The binder covered a patch of β-strands and neighbouring loops on its target, ureidoglycolate hydrolase from Streptophytina (the sequence may be a single domain). All structures and binding effects here were inferred by computation, not observed.

Target: MRLRDRPLGFNRITHHARVTQCLGAVGGQPWFLGVAPPSLVQGDGGDDDDEGVQRGAAGQRYRPPEPGAVRVFVMEGAVVVKLHAGTWHAGPLFAQPCMDFFNLELQDTNVVDHTTHNFAQSDGAVFEIEDAHS

Starting binder, a 66-residue minibinder: TVVFLFLGDEVVVLKITNKDDNTVTFENAGKSKYKIRIIIEKKGDLLIITFEIDGVKYQLIQPLEN

Co-folded model of the target and the binder:
Amino acid sequence: MRLRDRPLGFNRITHHARVTQCLGAVGGQPWFLGVAPPSLVQGDGGDDDDEGVQRGAAGQRYRPPEPGAVRVFVMEGAVVVKLHAGTWHAGPLFAQPCMDFFNLELQDTNVVDHTTHNFAQSDGAVFEIEDAHS
Amino acid sequence: TVVFLFLGDEVVVLKITNKDDNTVTFENAGKSKYKIRIIIEKKGDLLIITFEIDGVKYQLIQPLEN
Repeated sequence: MRLRDRPLGFNRITHHARVTQCLGAVGGQPWFLGVAPPSLVQGDGGDDDDEGVQRGAAGQRYRPPEPGAVRVFVMEGAVVVKLHAGTWHAGPLFAQPCMDFFNLELQDTNVVDHTTHNFAQSDGAVFEIEDAHS
Repeated sequence: TVVFLFLGDEVVVLKITNKDDNTVTFENAGKSKYKIRIIIEKKGDLLIITFEIDGVKYQLIQPLEN
């Protein structure tokens, strides 16, 4: 993947319902990822008696992720990160104008399985990442 | 069996070049500007995934998933 213009801030977070993703930066330059725990709801999806449960693009049931559960990680060097299905992520984010990534998805990615949550709409929240490492 | 790796501005097609009870190795199936090897390996209770991209190794070590 070649990515451009990924500034150190986000207001949206995404999960894959069915896919595990392995992601790394070619060349090992620093990059950032906002992460939140999976919030999938188990069940057959009958009448929802659970308040706040939503359905994603793949039909999965989930609760919106809490803004307070978001954590930001920095990766640098020869590192690969595994994102389990249902794990929320924002990024890759980086200070450089352009970075190349390698990405291996272990499920059929032709199926729409991306679900995005907008913290600016739901909570009036925007995350800004301070790059204080050096 | 073939695998697709998204890498830079390219989708790299990989094929199995070695397989035994504990190891599967993928390497370039066709032409690419990148030399790629992916080694997926079971060692005891661990799964080790090595991405080798133009001689640089990136390694993920995890417990085996049930």

Mutations are always in the binder, and target residues are labelled as such. Each mutant was built on the best design so far and compared with it.

## Mutant 1

L5A/F6E/D9N/E65D changed the first strand and two loop positions. The starting binder had no reliable pose, so the old residues had no known contacts. For this binder, the mutations were predicted to hinder binding and were dropped. The mutant also lacked a reliable pose, leaving the loss unexplained.

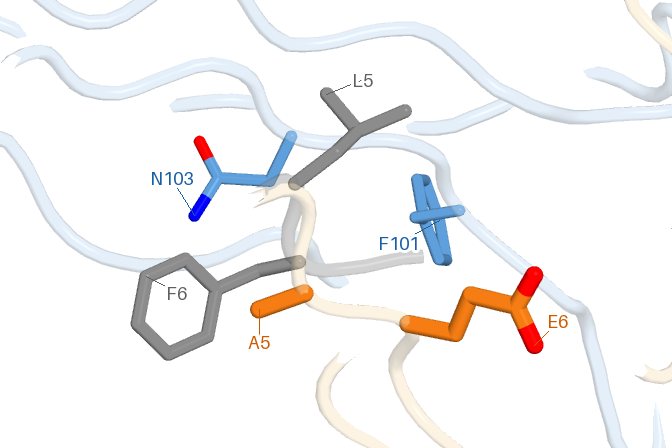
F6E and L5A near target F101 and N103, with the old binder laid onto the new pose; old side chains are gray, new ones orange and target residues blue. Throughout, dashed lines are the polar contacts of just the one model drawn; the description keeps to bonds found in a majority of the models.

## Mutant 2

L7G/Y58R replaced hydrophobic residues in the first and sixth strands, again with no known contacts. Benchmarked against the start, the mutant ranked lower for predicted binding. No clear pose emerged, though losing nonpolar surface may have hurt.

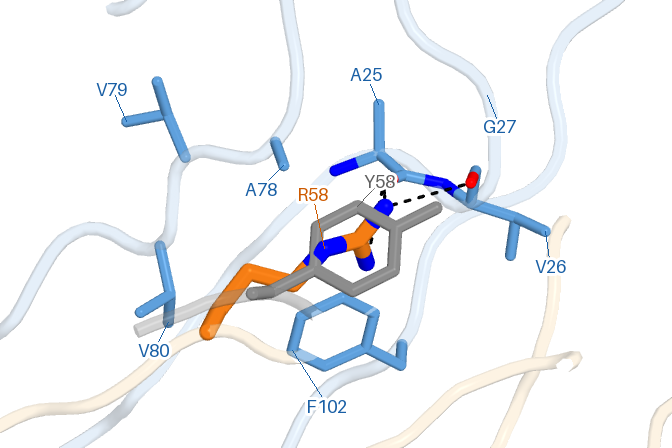
Y58R with target A25, V26, G27, A78, V79, V80 and F102.

## Mutant 3

V3I/F6D/K57G/Q62K altered the same two strands of the still unplaced binder. With these mutations in, predicted affinity fell. The pose stayed uncertain, so contacts offered no explanation.

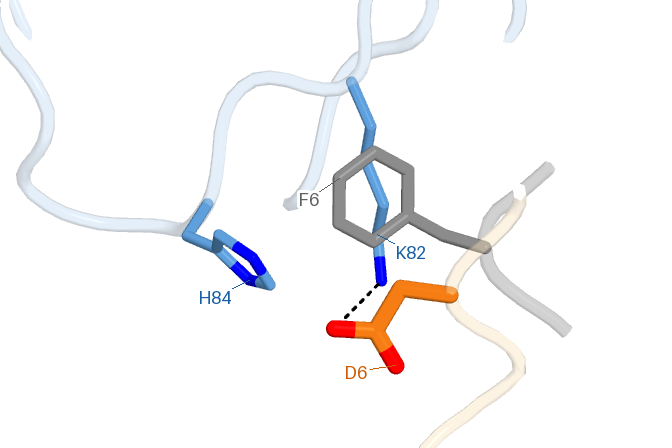
F6D with target K82 and H84, the old binder laid onto the new pose.

## Mutant 4

F6Q/L64A replaced a first-strand aromatic and a loop leucine near the C-terminus, neither with an established partner. Recognition of the target was predicted to improve, and this became the best design so far.

A credible pose now appeared. Q6 paired backbone to backbone with target N103, packed against it and made a further hydrogen bond to it, while A64 had no lasting contact. Glutamine's neutral amide can donate and accept hydrogen bonds, which suits an asparagine partner. Q6 was the likelier contributor, although it was not tested alone.

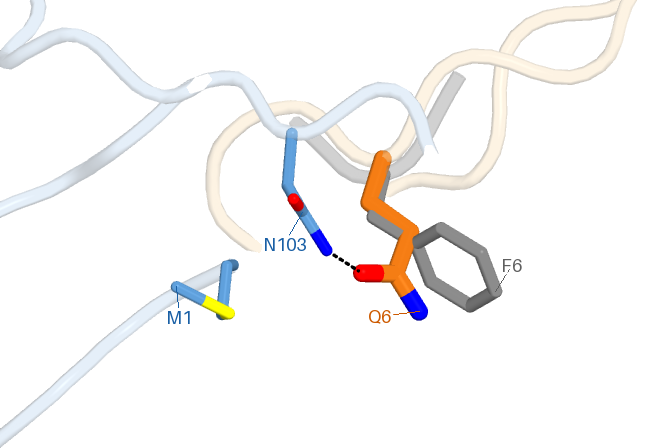
F6Q with target M1 and N103.

## Mutant 5

L5N/F51N put amides in place of L5, which rested on target L104, and fifth-strand F51, which lay against target C22, V80, F102 and L104. The pair was predicted to hinder binding severely. The binder lost its defined pose, probably because asparagine is too small and polar to cover this hydrophobic patch.

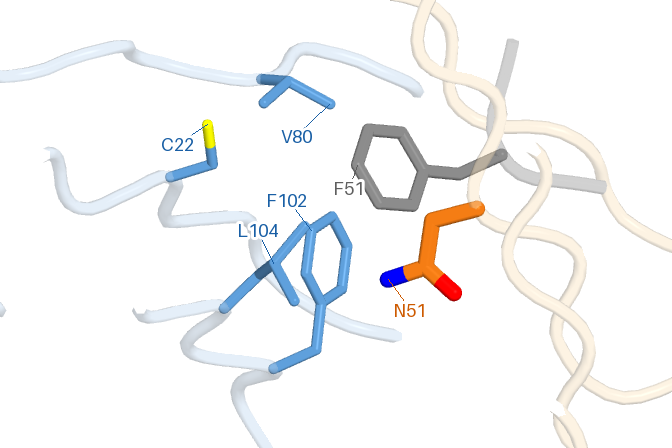
F51N with target C22, V80, F102 and L104.

## Mutant 6

F4V/L7F changed first-strand residues that grazed target L104 and packed against target F102, respectively. The mutant ranked far below the best design so far for predicted binding. It could not be placed reliably. A ring at position 7 may have crowded the interface, though F4V could also have contributed.

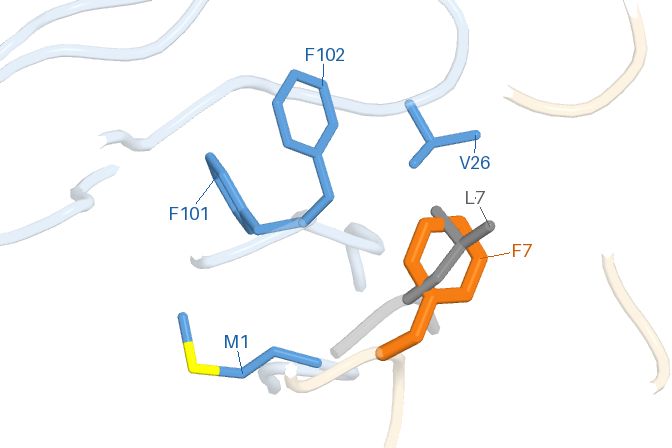
L7F with target M1, V26, F101 and F102.

## Mutant 7

L7V/Q62E shortened the leucine on target F102 and charged a sixth-strand glutamine that hydrogen-bonded to target K82. Predicted affinity rose sharply, and both mutations were carried forward.

V7 still packed against target F102, and E62 formed a salt bridge with target K82. Elsewhere, binder Y58 gained a hydrogen bond to the backbone of target A25, and binder L60 settled against target V80. A compact, strand-favoring valine and a complementary charge may together have seated the binder better.

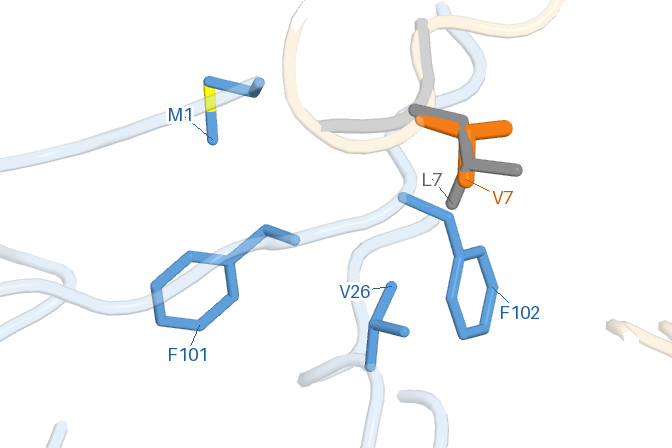
L7V with target M1, V26, F101 and F102.

## Mutant 8

Q6F/G8D removed the glutamine bonded to target N103 and the following loop glycine, whose backbone hydrogen-bonded to those of target M1, R2 and F101. Recognition was predicted to deteriorate greatly. No dependable pose remained. Phenylalanine cannot replace the amide's hydrogen bonding, and aspartate may not have fitted where glycine brought the backbones together.

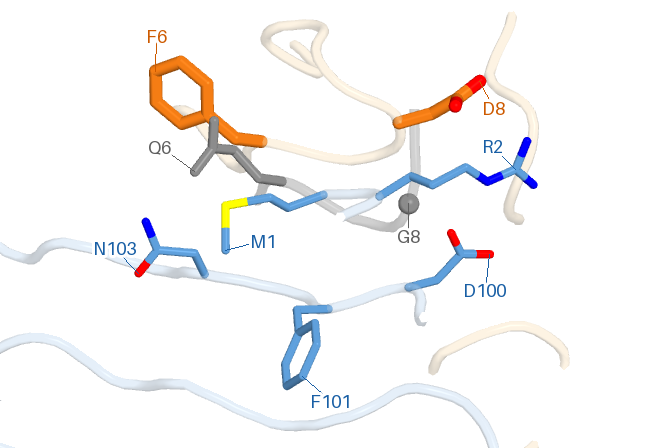
G8D and Q6F with target M1, R2, D100, F101 and N103.

## Mutant 9

V2T/Y34F changed two loop residues: V2 had no persistent contact, and Y34 brushed target D100. The pair was predicted to be roughly binding-neutral and was not kept. Neither new residue held a contact, suggesting that the V2 side chain and the Y34 hydroxyl added little.

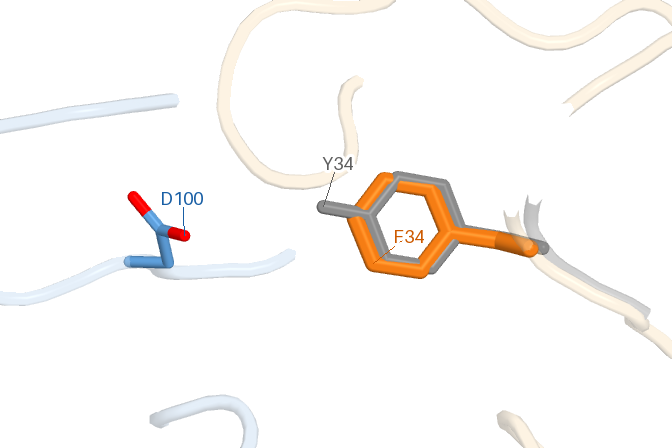
Y34F with target D100.

## Mutant 10

Q6A/V7E/V56K/E62A replaced the partners of target N103, F102 and K82, along with sixth-strand V56, which skimmed target A78. The mutant ranked much lower than the best design so far for predicted binding. Its pose was unresolved. Removing polar partners while placing charges against nonpolar residues offered several possible causes.

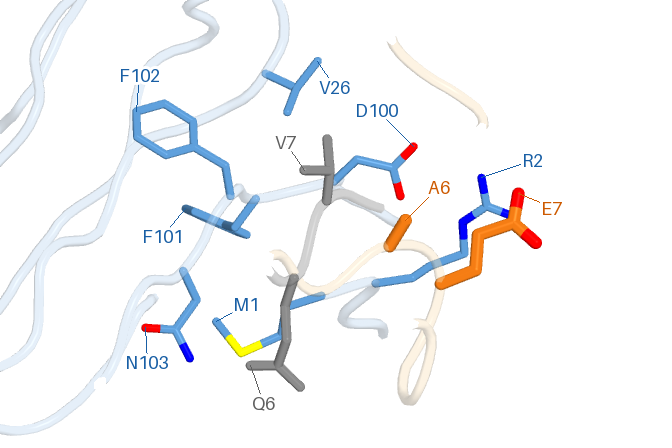
Q6A and V7E with target M1, R2, V26, D100, F101, F102 and N103, the mutant laid onto the earlier pose.

## Mutant 11

Q6A/E62I made the residues bonded to target N103 and K82 nonpolar. With this pair, modelled affinity fell. A6 kept the backbone pairing with target N103 but lost the additional hydrogen bond, and I62 leaned on target K82 without a salt bridge. These polar side chains therefore seemed to strengthen the interface, although a pose survived without them.

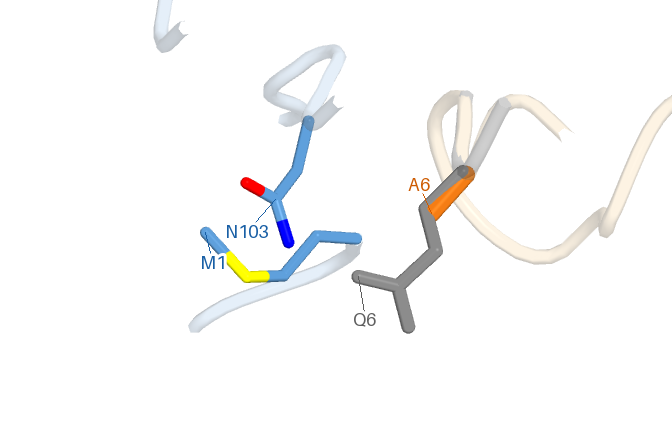
Q6A with target M1 and N103.

## Mutant 12

V3I/I40Y/V56M/Q59I changed strand residues at the margins. V3, V56 and Q59 lightly touched target L104, A78 and V80, respectively, and I40 had no steady partner. Recognition was predicted to improve, making this the best design so far.

M56 packed against target G27 and A78. I3 and Y40 only grazed target L104, as I59 did target V80. Methionine's long, flexible side chain plausibly reached loop surface that valine could not, but its share of the gain was not isolated.

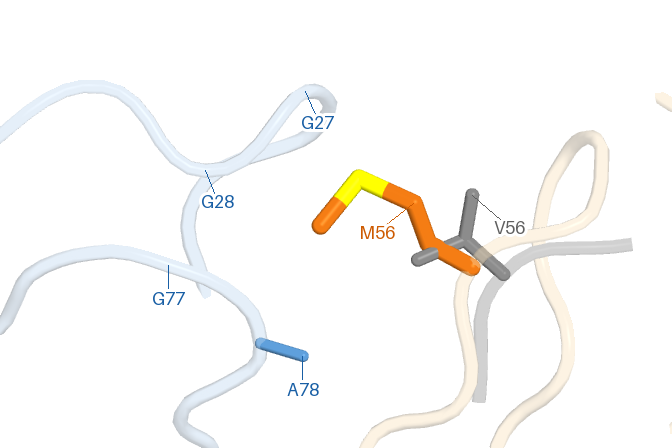
V56M with target G27, G28, G77 and A78.

## Mutant 13

Y34S/Y58L replaced two tyrosines. Y34 brushed target R2, V26 and D100. Y58 lay against target A25, A78, V79, V80 and F102 and hydrogen-bonded to the backbone of target A25 and G27. The pair was predicted to hinder binding greatly. The pose became uncertain, most likely because leucine offers neither the broad ring nor the hydroxyl of Y58, though Y34S may have added to the loss.

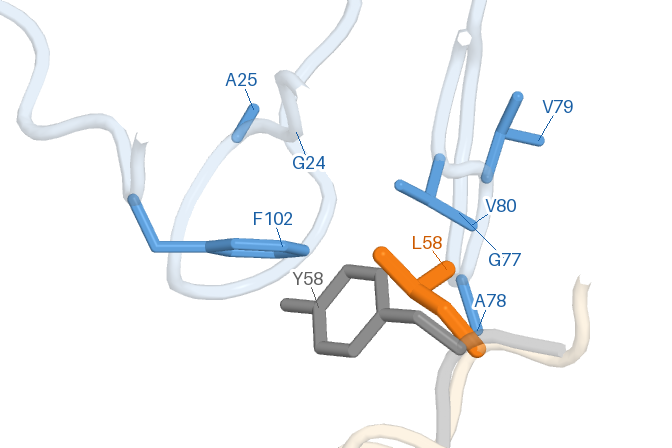
Y58L with target G24, A25, G77, A78, V79, V80 and F102, the mutant laid onto the earlier pose.

## Mutant 14

L5E/V7I/G8D/E62Q altered the packing on target L104 and F102, the glycine bonded to the target backbone, and the salt bridge to target K82. Against the best design so far, the mutant ranked far lower for predicted binding. It had no convincing pose. Glutamate beside a leucine and aspartate in the glycine's place were likely liabilities, so little could be concluded about the conservative V7I.

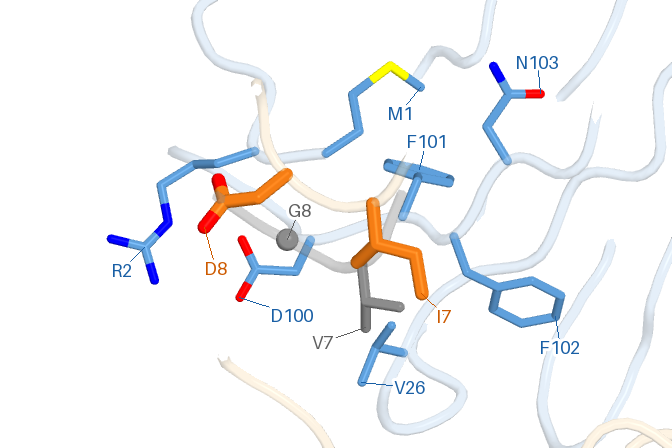
G8D and V7I with target M1, R2, V26, D100, F101, F102 and N103.

## Mutant 15

L5H/Q6M/K57F/I59V changed the partners of target L104 and N103, plus sixth-strand residues that skimmed target A78 and V80. Predicted affinity fell steeply.

H5 took over the backbone pairing with target N103, M6 packed against target F102, and F57 and V59 stayed marginal. Binder F4 gained packing on target F102 and L104, and binder K33 a salt bridge to target D100. However, V7 left target F102, and G8 lost its bonds to target M1 and R2. The first strand appeared to have slipped into a poorer alignment.

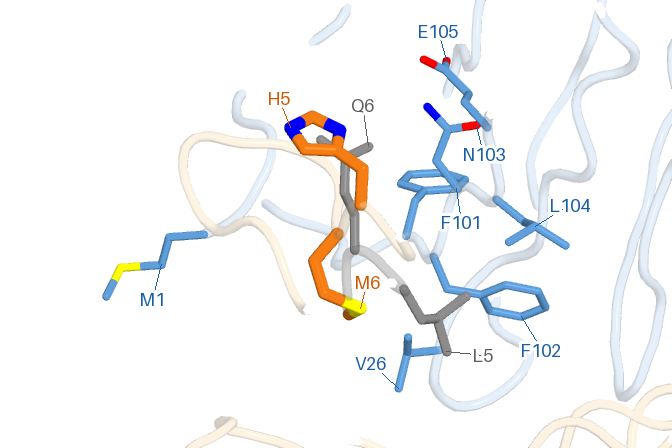
Q6M and L5H with target M1, V26, F101, F102, N103, L104 and E105.

## Mutant 16

F4Q/L5F/K33I/M56G changed F4 and L5 at target L104, loop residue K33 near the like-charged target R2, and M56 on target G27 and A78. Recognition was predicted to deteriorate badly. The mutant had no reliable pose. Any relief of charge repulsion was presumably outweighed by disturbed hydrophobic packing.

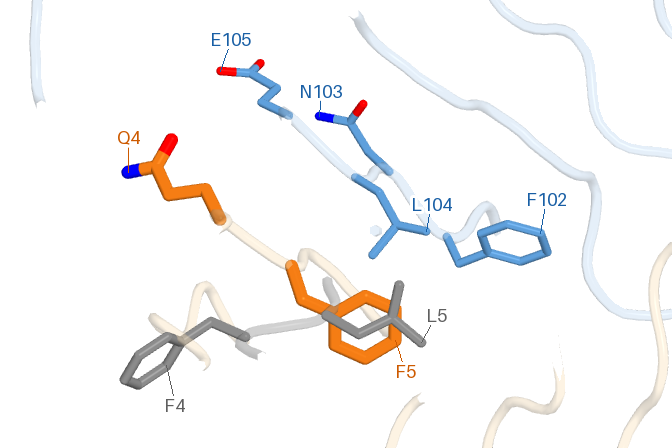
L5F and F4Q with target F102, N103, L104 and E105.

## Mutant 17

V7Q/K57L replaced the valine on target F102 and a lysine that just reached target A78. The pair was predicted to hinder binding strongly.

Q7 only grazed target F101, and L57 stayed peripheral. G8 lost its bonds to target M1 and R2, and binder D9 came off target R2. New contacts from binder K33 and Y34 to target D100, and from Y34 to target V26, did not compensate. A polar side chain at position 7 probably unseated this end of the strand.

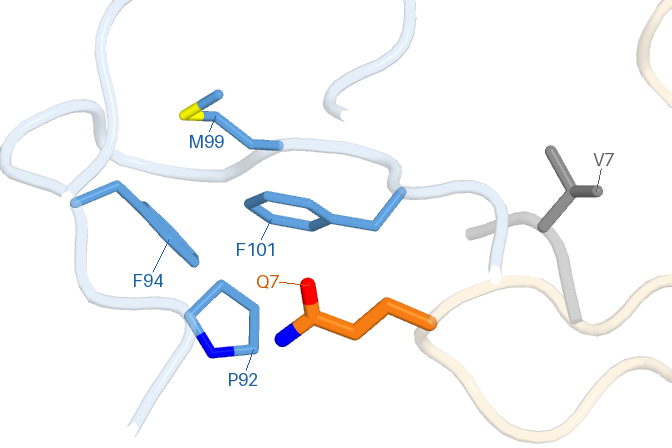
V7Q with target P92, F94, M99 and F101, the old binder laid onto the new pose.

## Mutant 18

Q6V/G8M put hydrophobic side chains on the residues hydrogen-bonded to target N103 and to target M1, R2 and F101. The mutant ranked far behind the best design so far for predicted binding.

Both kept their backbone bonds, with V6 packing on target M1 and M8 on target V26 and D100. But the additional hydrogen bond to target N103 vanished, as did V7's packing on target F102. The added bulk may have displaced V7.

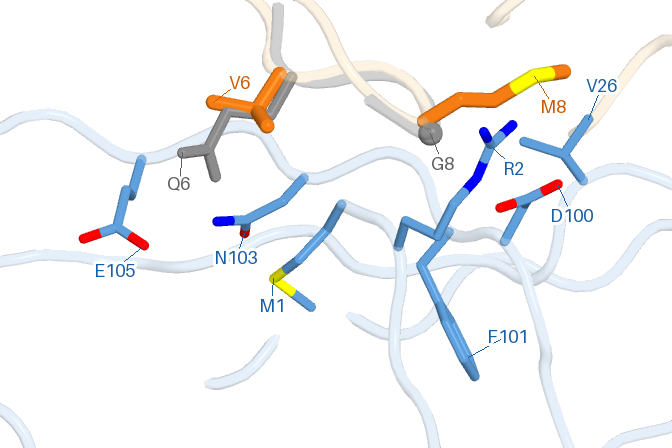
G8M and Q6V with target M1, R2, V26, D100, F101, N103 and E105.

## Mutant 19

F4E/Q6F replaced the phenylalanine brushing target L104 and the glutamine paired with target N103. Modelled affinity dropped sharply.

The pose shifted: E4 now hydrogen-bonded to target N103, close to the like-charged target E105, while F6 paired with target F101. Binder I3, L5 and V7 packed on target L104, F102 and D100, respectively, and G8 lost its bond to target R2. The strand had apparently slid by two residues into a less favorable register.

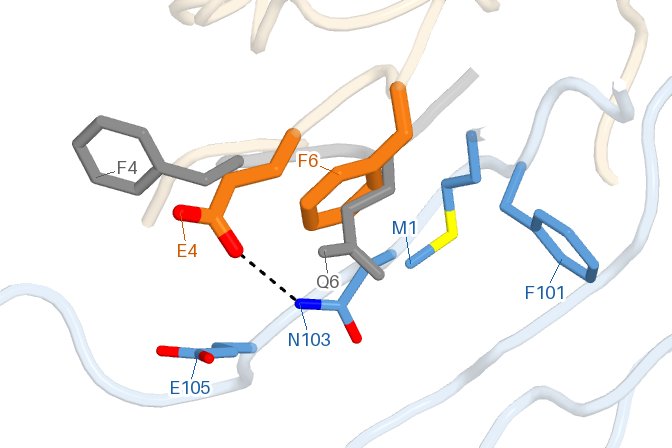
Q6F and F4E with target M1, F101, N103 and E105, the old binder laid onto the new pose.

## What the target wants

Mutant 12 was the best design overall, carrying V3I/F6Q/L7V/I40Y/V56M/Q59I/Q62E/L64A. Its modelled interface was well defined, and its predicted binding was far better than that of the start.

Final binder: TVIFLQVGDEVVVLKITNKDDNTVTFENAGKSKYKIRIIYEKKGDLLIITFEIDGMKYILIEPAEN

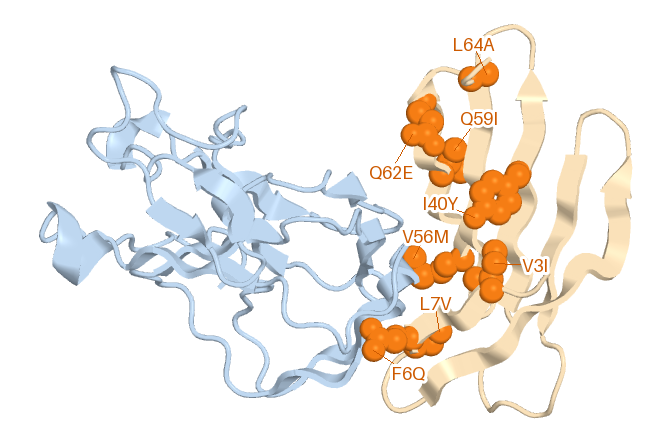
The final complex, with the target pale blue, the binder pale orange and side chains that differ from the start as orange spheres.

The predictions favored a binder strand paired with the target's F101–L104 strand, with leucine at position 5 on target L104, glutamine at 6 bonded to target N103, and valine at 7 on target F102. Glycine at 8 bonded to the target backbone, and aspartate at 9 formed a salt bridge with target R2.

Alongside it, they favored hydrophobic cover from binder F51 and I53 around target F102, M56 on target G27 and A78, and Y58, whose ring and hydrogen bonds tied into the same area. Binder L60 and a negative charge at 62 suited target K82.

Since mutations always came in groups, these preferences were inferences. The predictions argued against polar residues at 5, 7 and 51, a ring at 7, replacing Q6, G8 or Y58, removing the charge at 62, and gaining contacts at the cost of the first strand's register.